# Designing a minibinder for a site-specific integrase

The target is a site-specific integrase from Alphaproteobacteria, possibly a single domain of it. The site spans strands, loops and short helical stretches, and the 70-residue binder meets it with its first and third helices.

Target sequence: MQLFDPSGARKYLTVSERTAFLKVAERAPRDVRTLAMTLAWSGCRLSEALALTADRVDLAGGVLVFESLKKRQGGIYRAVPVPPALLEALDLVHGVREAQARRDRGRSLRLWPVARMTGWRMVHRVMTEAGLSGPAASPKGLRHAFGVAAV

Starting binder: QSEDEKNEAAMKTLVRSRKRFINSEFPDDKEKRKKFEKRIKKAKKKFEKGEKREAFKELFRIYRDIRRAQ

Folding the sequences together gives this model.
């Protein structure tokens, strides 16, 4: 298991650091809160989170559906179970149910319509407020072993 | 996990989710449940034929249509 990069720096947050991140994230303003919580609970890549639209939030099934596009054609889909608290926050902040019912393009608009660097800074802000620094204090640092963790 | 294994797991999850959603939202409307179940079967067949992205797009449309029919 590669816990460190070639320079010797830690790649991922520890359990206690992840807990601190989530505590700060849950008190963050609106879209910073939901983005940070999505990354922390789903373990998805930042690019995957920023591509989320209302129609990829499966409130009935309790999952988020992420699509990864590599240079090759065709998407890779992952249906990731997430806590009800995250789903409720997404609906409250982004109006997921309402967007899904609309006849226009509302359900296909991104939940966080920002550039990748902006999304990175939103997460980094939460890291800084949580007292976290270094290479692991990044969206990638939240991704370790997250999508299939039991209990 | 391979790309195919990820897509297979996602397809199974979303099909199960839609079947449960239909049953919970239309408990007294057998005709409507059957129409949505036919659409789900068609999406599964597209997936099995290799039309993976079109299959997922249809599942997203099915979810939307269930939401709207409420």
């Amino acid at each position: 298991m590669q816990l460190f990069d070639p320079s010797g720096a830690r790649k991922y947050l520890t359990v206690s650091e992840r807990t601190a991140f989530l505590k700060v994230a849950e008190r963050a303003p609106r879209d910073v809160r939901t983005l940070a919580m999505t990354l922390a609970w789903s373990g998805c890549r930042l690019s995957e989170a920023l591509a989320l639209t209302a129609d990829r939030v499966d409130l009935a099934g309790g999952v988020l559906v992420f699509e990864s596009l590599k240079k090759r054609q065709g998407g890779i889909y992952r249906a990731v179970p997430v806590p009800p608290a995250l789903l409720e926050a997404l609906d409250l902040v982004h109006g997921v149910r309402e967007a899904q019912a609309r006849r226009d393009r509302g359900r296909s608009l991104r939940l966080w319509p920002v550039a990748r660097m902006t999304g990175w800074r939103m997460v980094h802000r939460v890291m800084t407020e949580a007292g976290l620094s270094g290479p692991a204090a990044s969206p990638k640092g939240l991704r370790h072993a997250f999508g299939v963790a039991a209990v | 996990q391979s790309e195919d294994e990820k897509n297979e797991a996602a397809m199974k999850t979303l099909v199960r989710s839609r079947k449960r959603f239909i049953n919970s939202e239309f408990p007294d409307d057998k005709e409507k449940r059957k129409k949505f179940e036919k659409r789900i079967k068609k999406a599964k067949k597209k997936f099995e034929k290799g039309e993976k992205r079109e299959a997922f797009k249809e599942l997203f449309r099915i979810y939307r249509d269930i939401r709207r029919a409420q």

All structures and binding effects here are computed, not observed. Each design is compared with the parent sequence, the best so far, which carries forward unless replaced. Substituted residues always belong to the binder, and their contact partners to the target.

## Ala10 to Lys

Ala10, in the first helix, rests against target Tyr77 and Arg78. Is Lys a help, a hindrance or neither?

A large hindrance, by prediction. No reliable binding pose emerges, probably because a long, positive side chain fits poorly in this close spot beside an arginine.

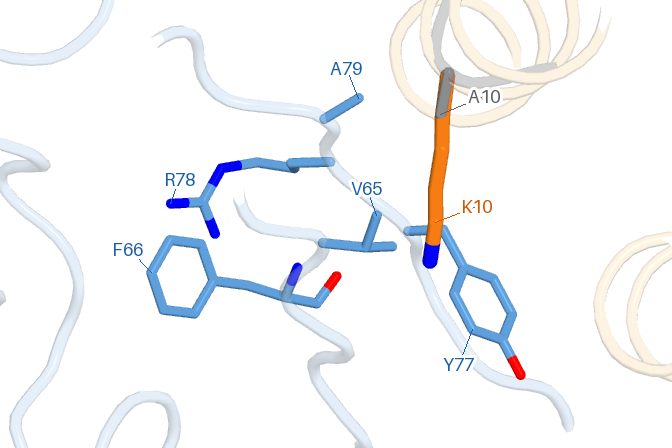
Ala10 to Lys overlaid on the parent's pose near target Tyr77 and Arg78, with the old side chain gray, the new orange and target residues blue. Only one of the repeated predictions is pictured each time, with dashes for its possible hydrogen bonds; the text counts only contacts that most of the models share.

## Phe60 to Tyr

Phe60, in the third helix, lies against target Arg56, Val65 and Tyr77. Does binding rise with Tyr?

No, predicted binding falls sharply. Tyr hydrogen-bonds to Arg56 but leaves Tyr77, and binder Arg67 loses Gln100 and Ala101. The added hydroxyl may unseat the helix.

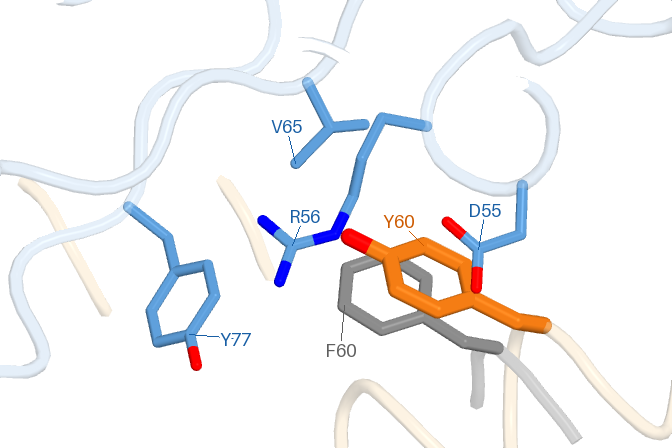
Phe60 to Tyr, with target Arg56, Val65 and Tyr77.

## Asn7 to Tyr, Thr13 to Phe, Arg67 to Gln

Asn7 hydrogen-bonds to the backbone of target Gly75 and Tyr77, Thr13 touches Ala79, and Arg67 contacts Arg97, Gln100 and Ala101. Does this design improve on the parent sequence?

No, modelled binding declines steeply, and the pose is uncertain. The new rings may crowd the interface, though no single substitution can be blamed.

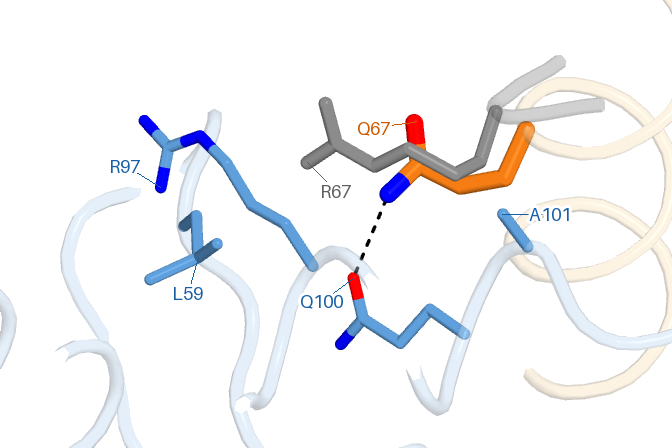
Arg67 to Gln, with target Arg97, Gln100 and Ala101.

## Arg68 to Tyr

Arg68 touches target Ala101 and the like-charged Arg103, and bonds to the Arg102 backbone. With Tyr here, is binding predicted to drop?

No, it should stay level. Tyr hydrogen-bonds to Gln100 and the Arg97 backbone, while binder Tyr63 and Arg67 lose some packing. Gains and losses seem to cancel.

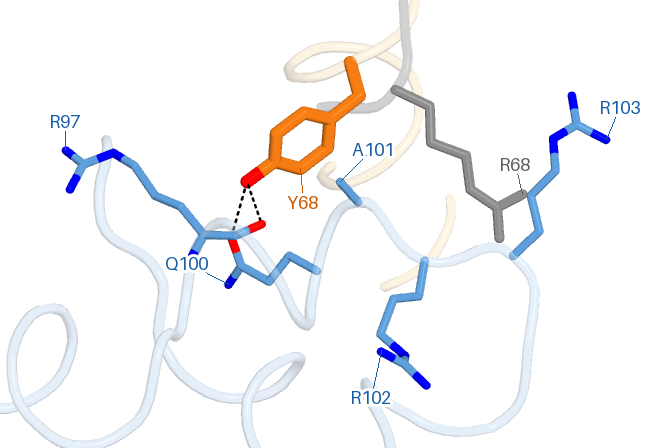
Arg68 to Tyr, with target Arg97, Gln100, Ala101 and Arg103.

## Phe60 to Trp

Would Trp, replacing the ring that meets target Arg56, Val65 and Tyr77, make the binder better?

Probably not; it looks worse. Trp keeps Arg56 and Tyr77 but misses Val65, and binder Tyr63 stops packing against Asp58. The larger ring apparently fits less well.

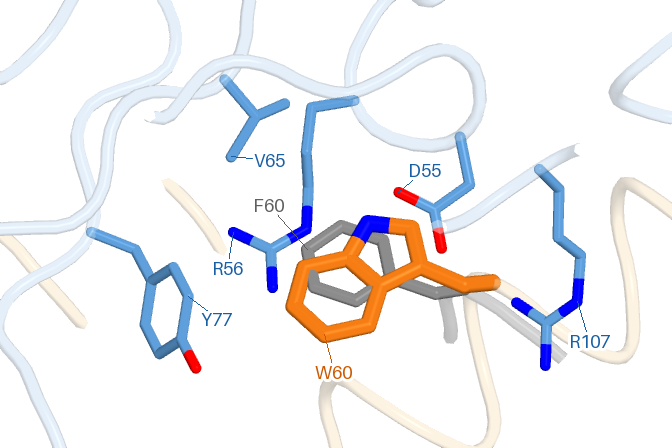
Phe60 to Trp, with target Arg56, Val65 and Tyr77.

## Asn7 to Ile, Phe21 to Tyr

Asn7 bonds to the target backbone, and Phe21 touches Ala60. Do these substitutions help, hinder or neither?

They hinder predicted binding, and the pose shifts. Ile rests on Lys71 and Ile76, while Tyr finds no lasting partner. Ile's side chain cannot hydrogen-bond, which may release the first helix, but Tyr could also contribute.

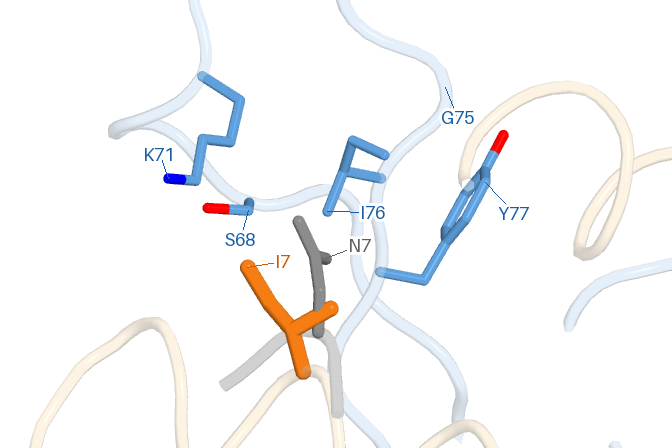
Asn7 to Ile, with target Lys71, Gly75, Ile76 and Tyr77.

## Glu3 to Met, Tyr63 to Trp, Arg68 to Gln

Glu3 touches target Ile76, Tyr63 bonds to the backbone of Leu59 and Ala60, and Arg68 reaches Ala101 through Arg103. Does binding rise with all three replaced?

No, it is predicted to fall heavily, with no dependable pose. Trp may be too bulky for Tyr63's place, but its effect is not isolated.

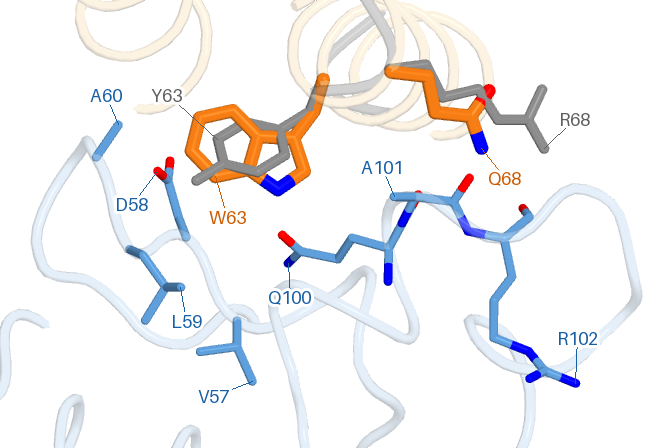
Tyr63 to Trp and Arg68 to Gln overlaid on the parent's pose, near target Asp58, Leu59, Ala60 and Ala101.

## Lys6 to Gln, Glu58 to Leu

Lys6 lies against target Ile76 and Arg78, while binder Glu58 has no steady partner. Does this pair improve on the parent sequence?

Yes, predicted binding improves, and this design becomes the parent. Gln keeps the same partners and Leu gains none, so contacts do not explain it. Less positive charge near Arg78, or Leu's preference for helices, might help.

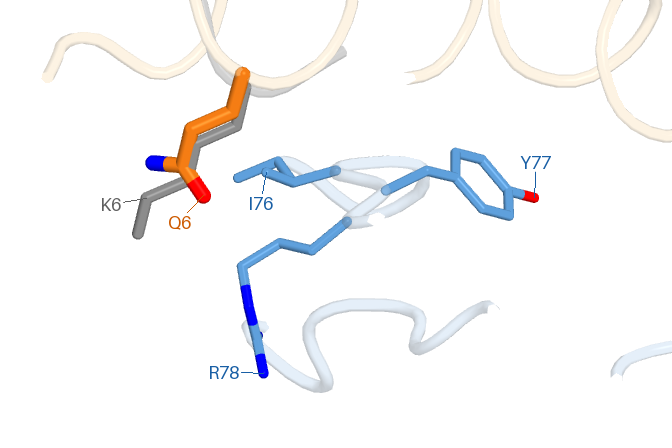
Lys6 to Gln, with target Ile76 and Arg78.

## Lys57 to Glu, Arg61 to Lys, Arg64 to Ser

Lys57 and Arg61 make no lasting contact. Arg64 forms a salt bridge with target Asp55 but sits near the positive Arg107. With these replaced, is binding predicted to drop?

No, it is predicted to rise, and all three enter the parent sequence. Glu57 pairs with Arg56, Lys61 touches Arg107, and Ser64 bonds to the Gln100 backbone. Together they plausibly suit these target arginines better.

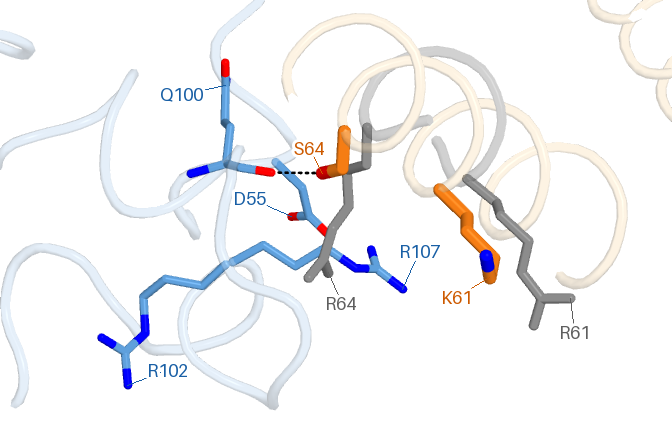
Arg64 to Ser and Arg61 to Lys, with target Asp55, Gln100 and Arg107.

## Arg18 to Lys, Lys52 to Gln, Phe60 to Tyr

Arg18 pairs with target Asp58, Lys52 has no steady partner, and Phe60 covers Asp55, Arg56, Val65 and Tyr77. Would this design be better?

Probably not; predicted binding is weaker. Lys18 keeps the salt bridge and Gln52 grazes Tyr77, but Tyr60 loses Val65 and Tyr77, and binder Glu57 parts from Arg56. Its earlier result makes Tyr60 the likeliest cause.

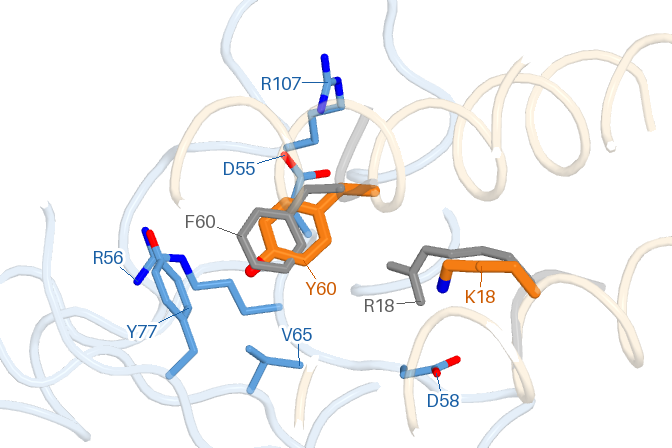
Phe60 to Tyr and Arg18 to Lys, with target Arg56, Asp58, Val65 and Tyr77.

## Phe21 to Tyr, Tyr63 to Arg, Ser64 to Leu

Phe21 touches target Ala60, Tyr63 bonds to Asp58 and the adjoining backbone, and Ser64 bonds to the Gln100 backbone. Is this trio a help, a hindrance or neither?

A major hindrance in the model. Tyr21 keeps Ala60, Arg63 forms a salt bridge with Asp58, and Leu64 presses against Gln100 and Arg107. Losing serine's hydrogen bond may matter, though the effects are entangled.

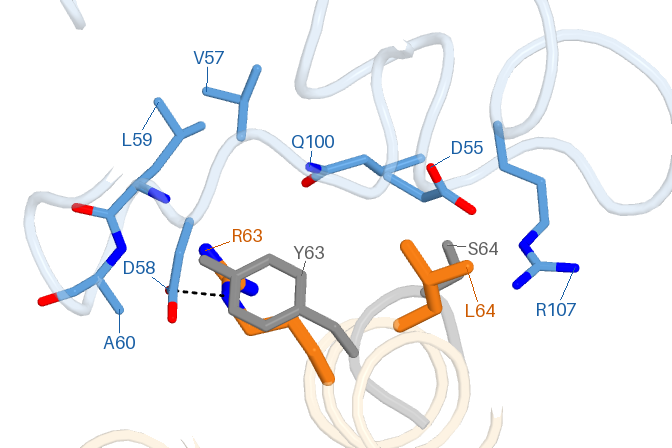
Tyr63 to Arg and Ser64 to Leu, with target Asp58, Gln100 and Arg107.

## Asn7 to Ser, Arg53 to Gly, Phe56 to Met

Asn7 bonds to the target backbone, Arg53 pairs with Glu67, and Phe56 leans on Tyr77. Does binding rise with these substitutions?

No, predicted binding stays flat, and the parent sequence stands. Ser still bonds to the Tyr77 backbone and Met still packs against that residue, perhaps preserving what matters. Gly gives up the salt bridge, which may be dispensable.

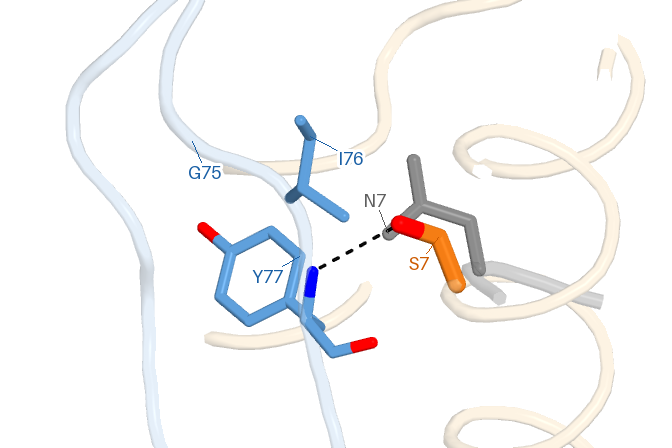
Asn7 to Ser, with target Gly75, Ile76 and Tyr77.

## Leu14 to Met, Phe60 to Ser, Arg68 to Tyr

Leu14 and Phe60 both touch target Val65, and Arg68 meets Ala101 and Arg103. Does this design improve on the parent sequence?

No, computed binding declines greatly, leaving no trustworthy pose. Tyr68 alone was neutral earlier, so suspicion falls mainly on losing the Phe60 ring, though Met14 may contribute.

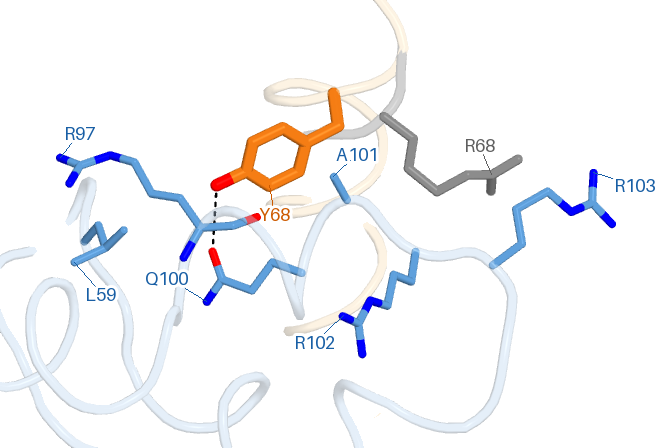
Arg68 to Tyr, with target Gln100, Ala101 and Arg103.

## Tyr63 to Arg

Tyr63 touches target Gln100 and bonds to Asp58 and the backbone of Leu59 and Ala60. With Arg alone introduced, is binding predicted to drop?

No, it is predicted to rise, and this design becomes the parent sequence. Arg pairs with Asp58, bonds to the backbone of Asp55 and Val57, and still touches Gln100, although binder Phe60 leaves Val65 and Tyr77. Positive charge seems to suit this oxygen-rich spot, so the earlier loss with Arg63 points to Tyr21, Leu64 or their combination with it.

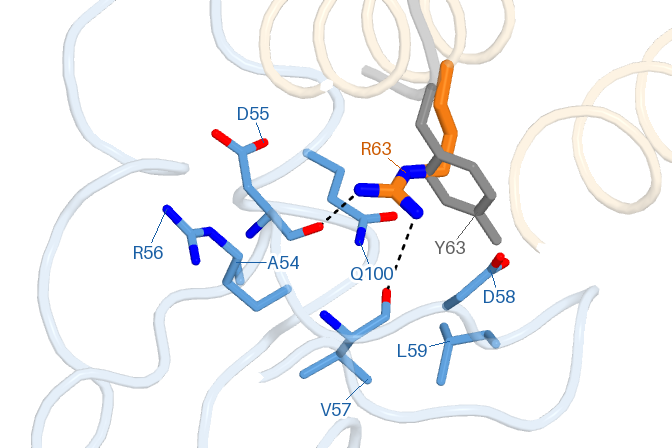
Tyr63 to Arg, with target Asp55, Val57, Asp58 and Gln100.

## Gln6 to Phe, Ser64 to Asn, Arg67 to Ala

Gln6 touches target Ile76, Ser64 bonds to the Gln100 backbone, and Arg67 spans Arg97, Gln100 and Ala101. Would these substitutions make the binder better?

Probably not; it looks far worse. Phe adds Arg78 and Asn bonds to Asp55 instead, but Ala loses all of Arg67's contacts. Weakening the hold around Gln100 is a plausible cause.

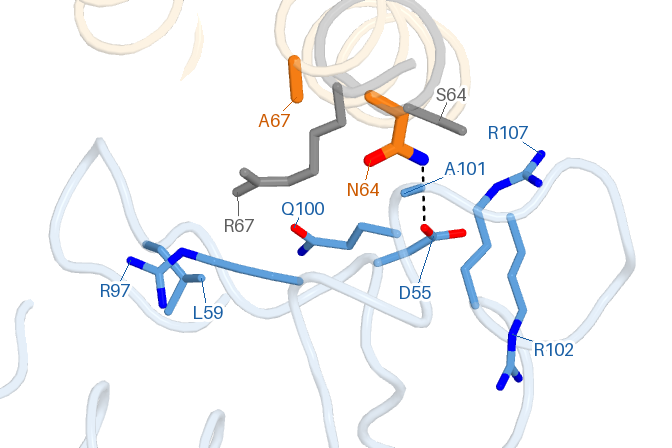
Ser64 to Asn and Arg67 to Ala, with target Asp55, Arg97, Gln100 and Ala101.

## Gln6 to Val, Ser17 to Ala, Phe60 to Leu

Gln6 touches target Ile76, Ser17 hydrogen-bonds to Asp58, and Phe60 covers Asp55 and Arg56. Do these changes help, hinder or neither?

They hinder modelled binding. Val adds Arg78, but Ala only brushes Asp58, and Leu keeps just Asp55. The missing hydroxyl and the missing ring may each cost something.

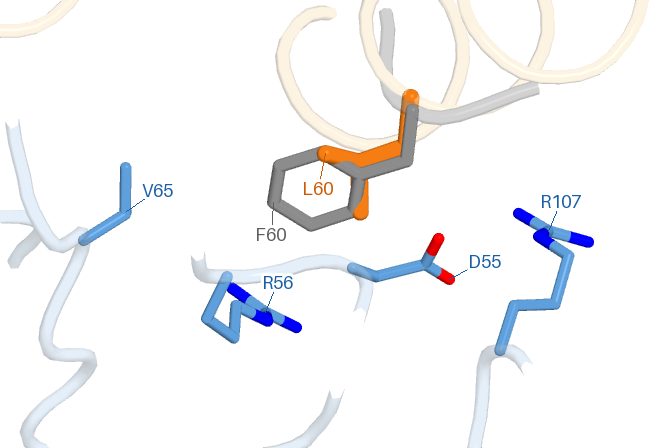
Phe60 to Leu, with target Asp55 and Arg56.

## Phe60 to Leu, Arg68 to Phe

Phe60 rests on target Asp55 and Arg56, while Arg68 touches Arg103 and bonds to the backbone of Ala101 and Arg102. Does binding rise with this pair?

No, predicted binding falls a long way. Leu keeps only Arg56, Phe keeps only Arg103, and binder Arg63, Ser64 and Arg67 each lose a hydrogen bond. The third helix seems to loosen, through either substitution or both.

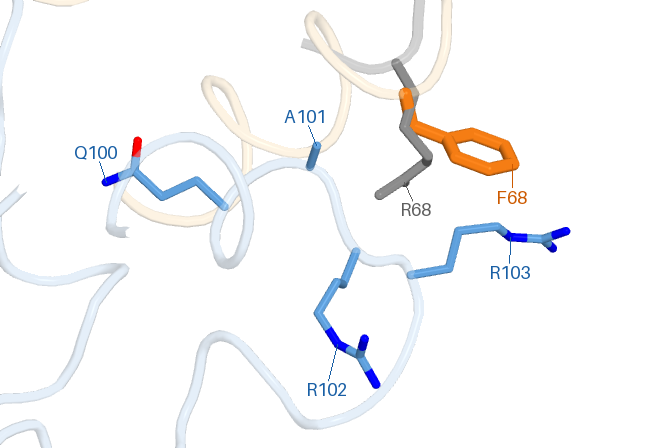
Arg68 to Phe, with target Ala101, Arg102 and Arg103.

## Leu14 to Tyr, Arg18 to Val, Arg63 to Glu

Leu14 touches target Val65, and both arginines pair with Asp58. Does this design improve on the parent sequence?

No, expected binding declines. Tyr reaches Val65 and Asp58, but Val18 has no steady partner and Glu63 puts negative charge beside Asp58. Trading salt bridges for repulsion is the likely reason.

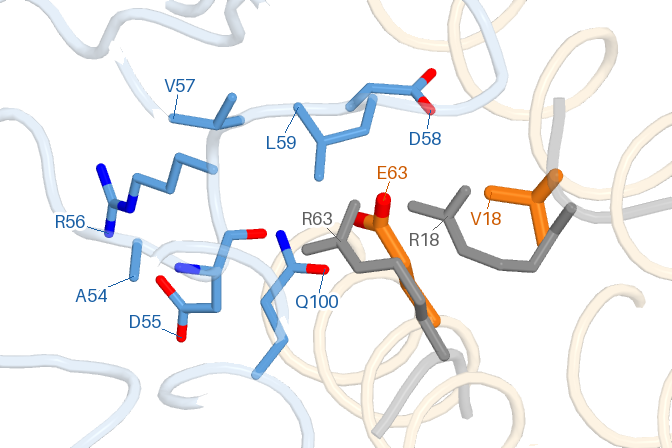
Arg63 to Glu and Arg18 to Val, with target Asp55, Val57 and Asp58.

## What this target wants from a binder

The best design carries Lys6 to Gln, Lys57 to Glu, Glu58 to Leu, Arg61 to Lys, Tyr63 to Arg and Arg64 to Ser. Its modelled interface is confident, and its predicted binding is far better than the starting binder's.

Final binder: QSEDEQNEAAMKTLVRSRKRFINSEFPDDKEKRKKFEKRIKKAKKKFEKGEKREAFELLFKIRSDIRRAQ

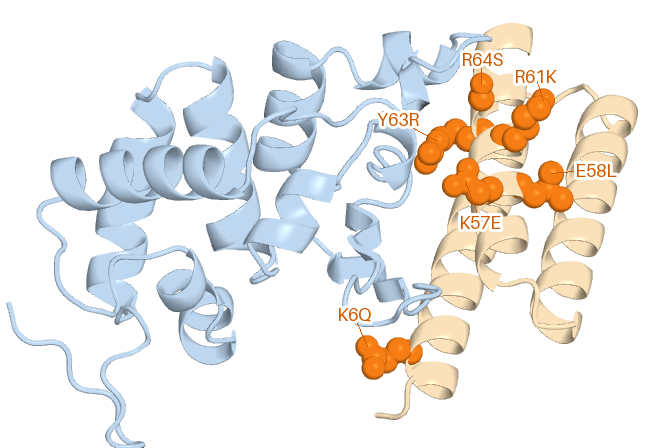
The final complex, with the target pale blue, the binder pale orange and side chains that differ from the start as orange spheres.

The predictions favor positive and hydrogen-bonding partners for target Asp58, supplied by binder Arg63, Arg18 and Ser17. Along the first helix, they favor a small residue at position 10 and a polar one at 7 that can bond to the target backbone.

On the third helix, they favor Phe at 60 over every alternative tried. With less certainty, since these changed in groups, they favor Glu57 opposite target Arg56, and Ser64 and Arg67 around target Gln100. Binder positions 53, 56 and 68 appear more forgiving.

The predictions argue against Lys at binder position 10, Tyr or Trp at 60, negative charge facing target Asp58, and giving up the hydrogen bonds around target Gln100.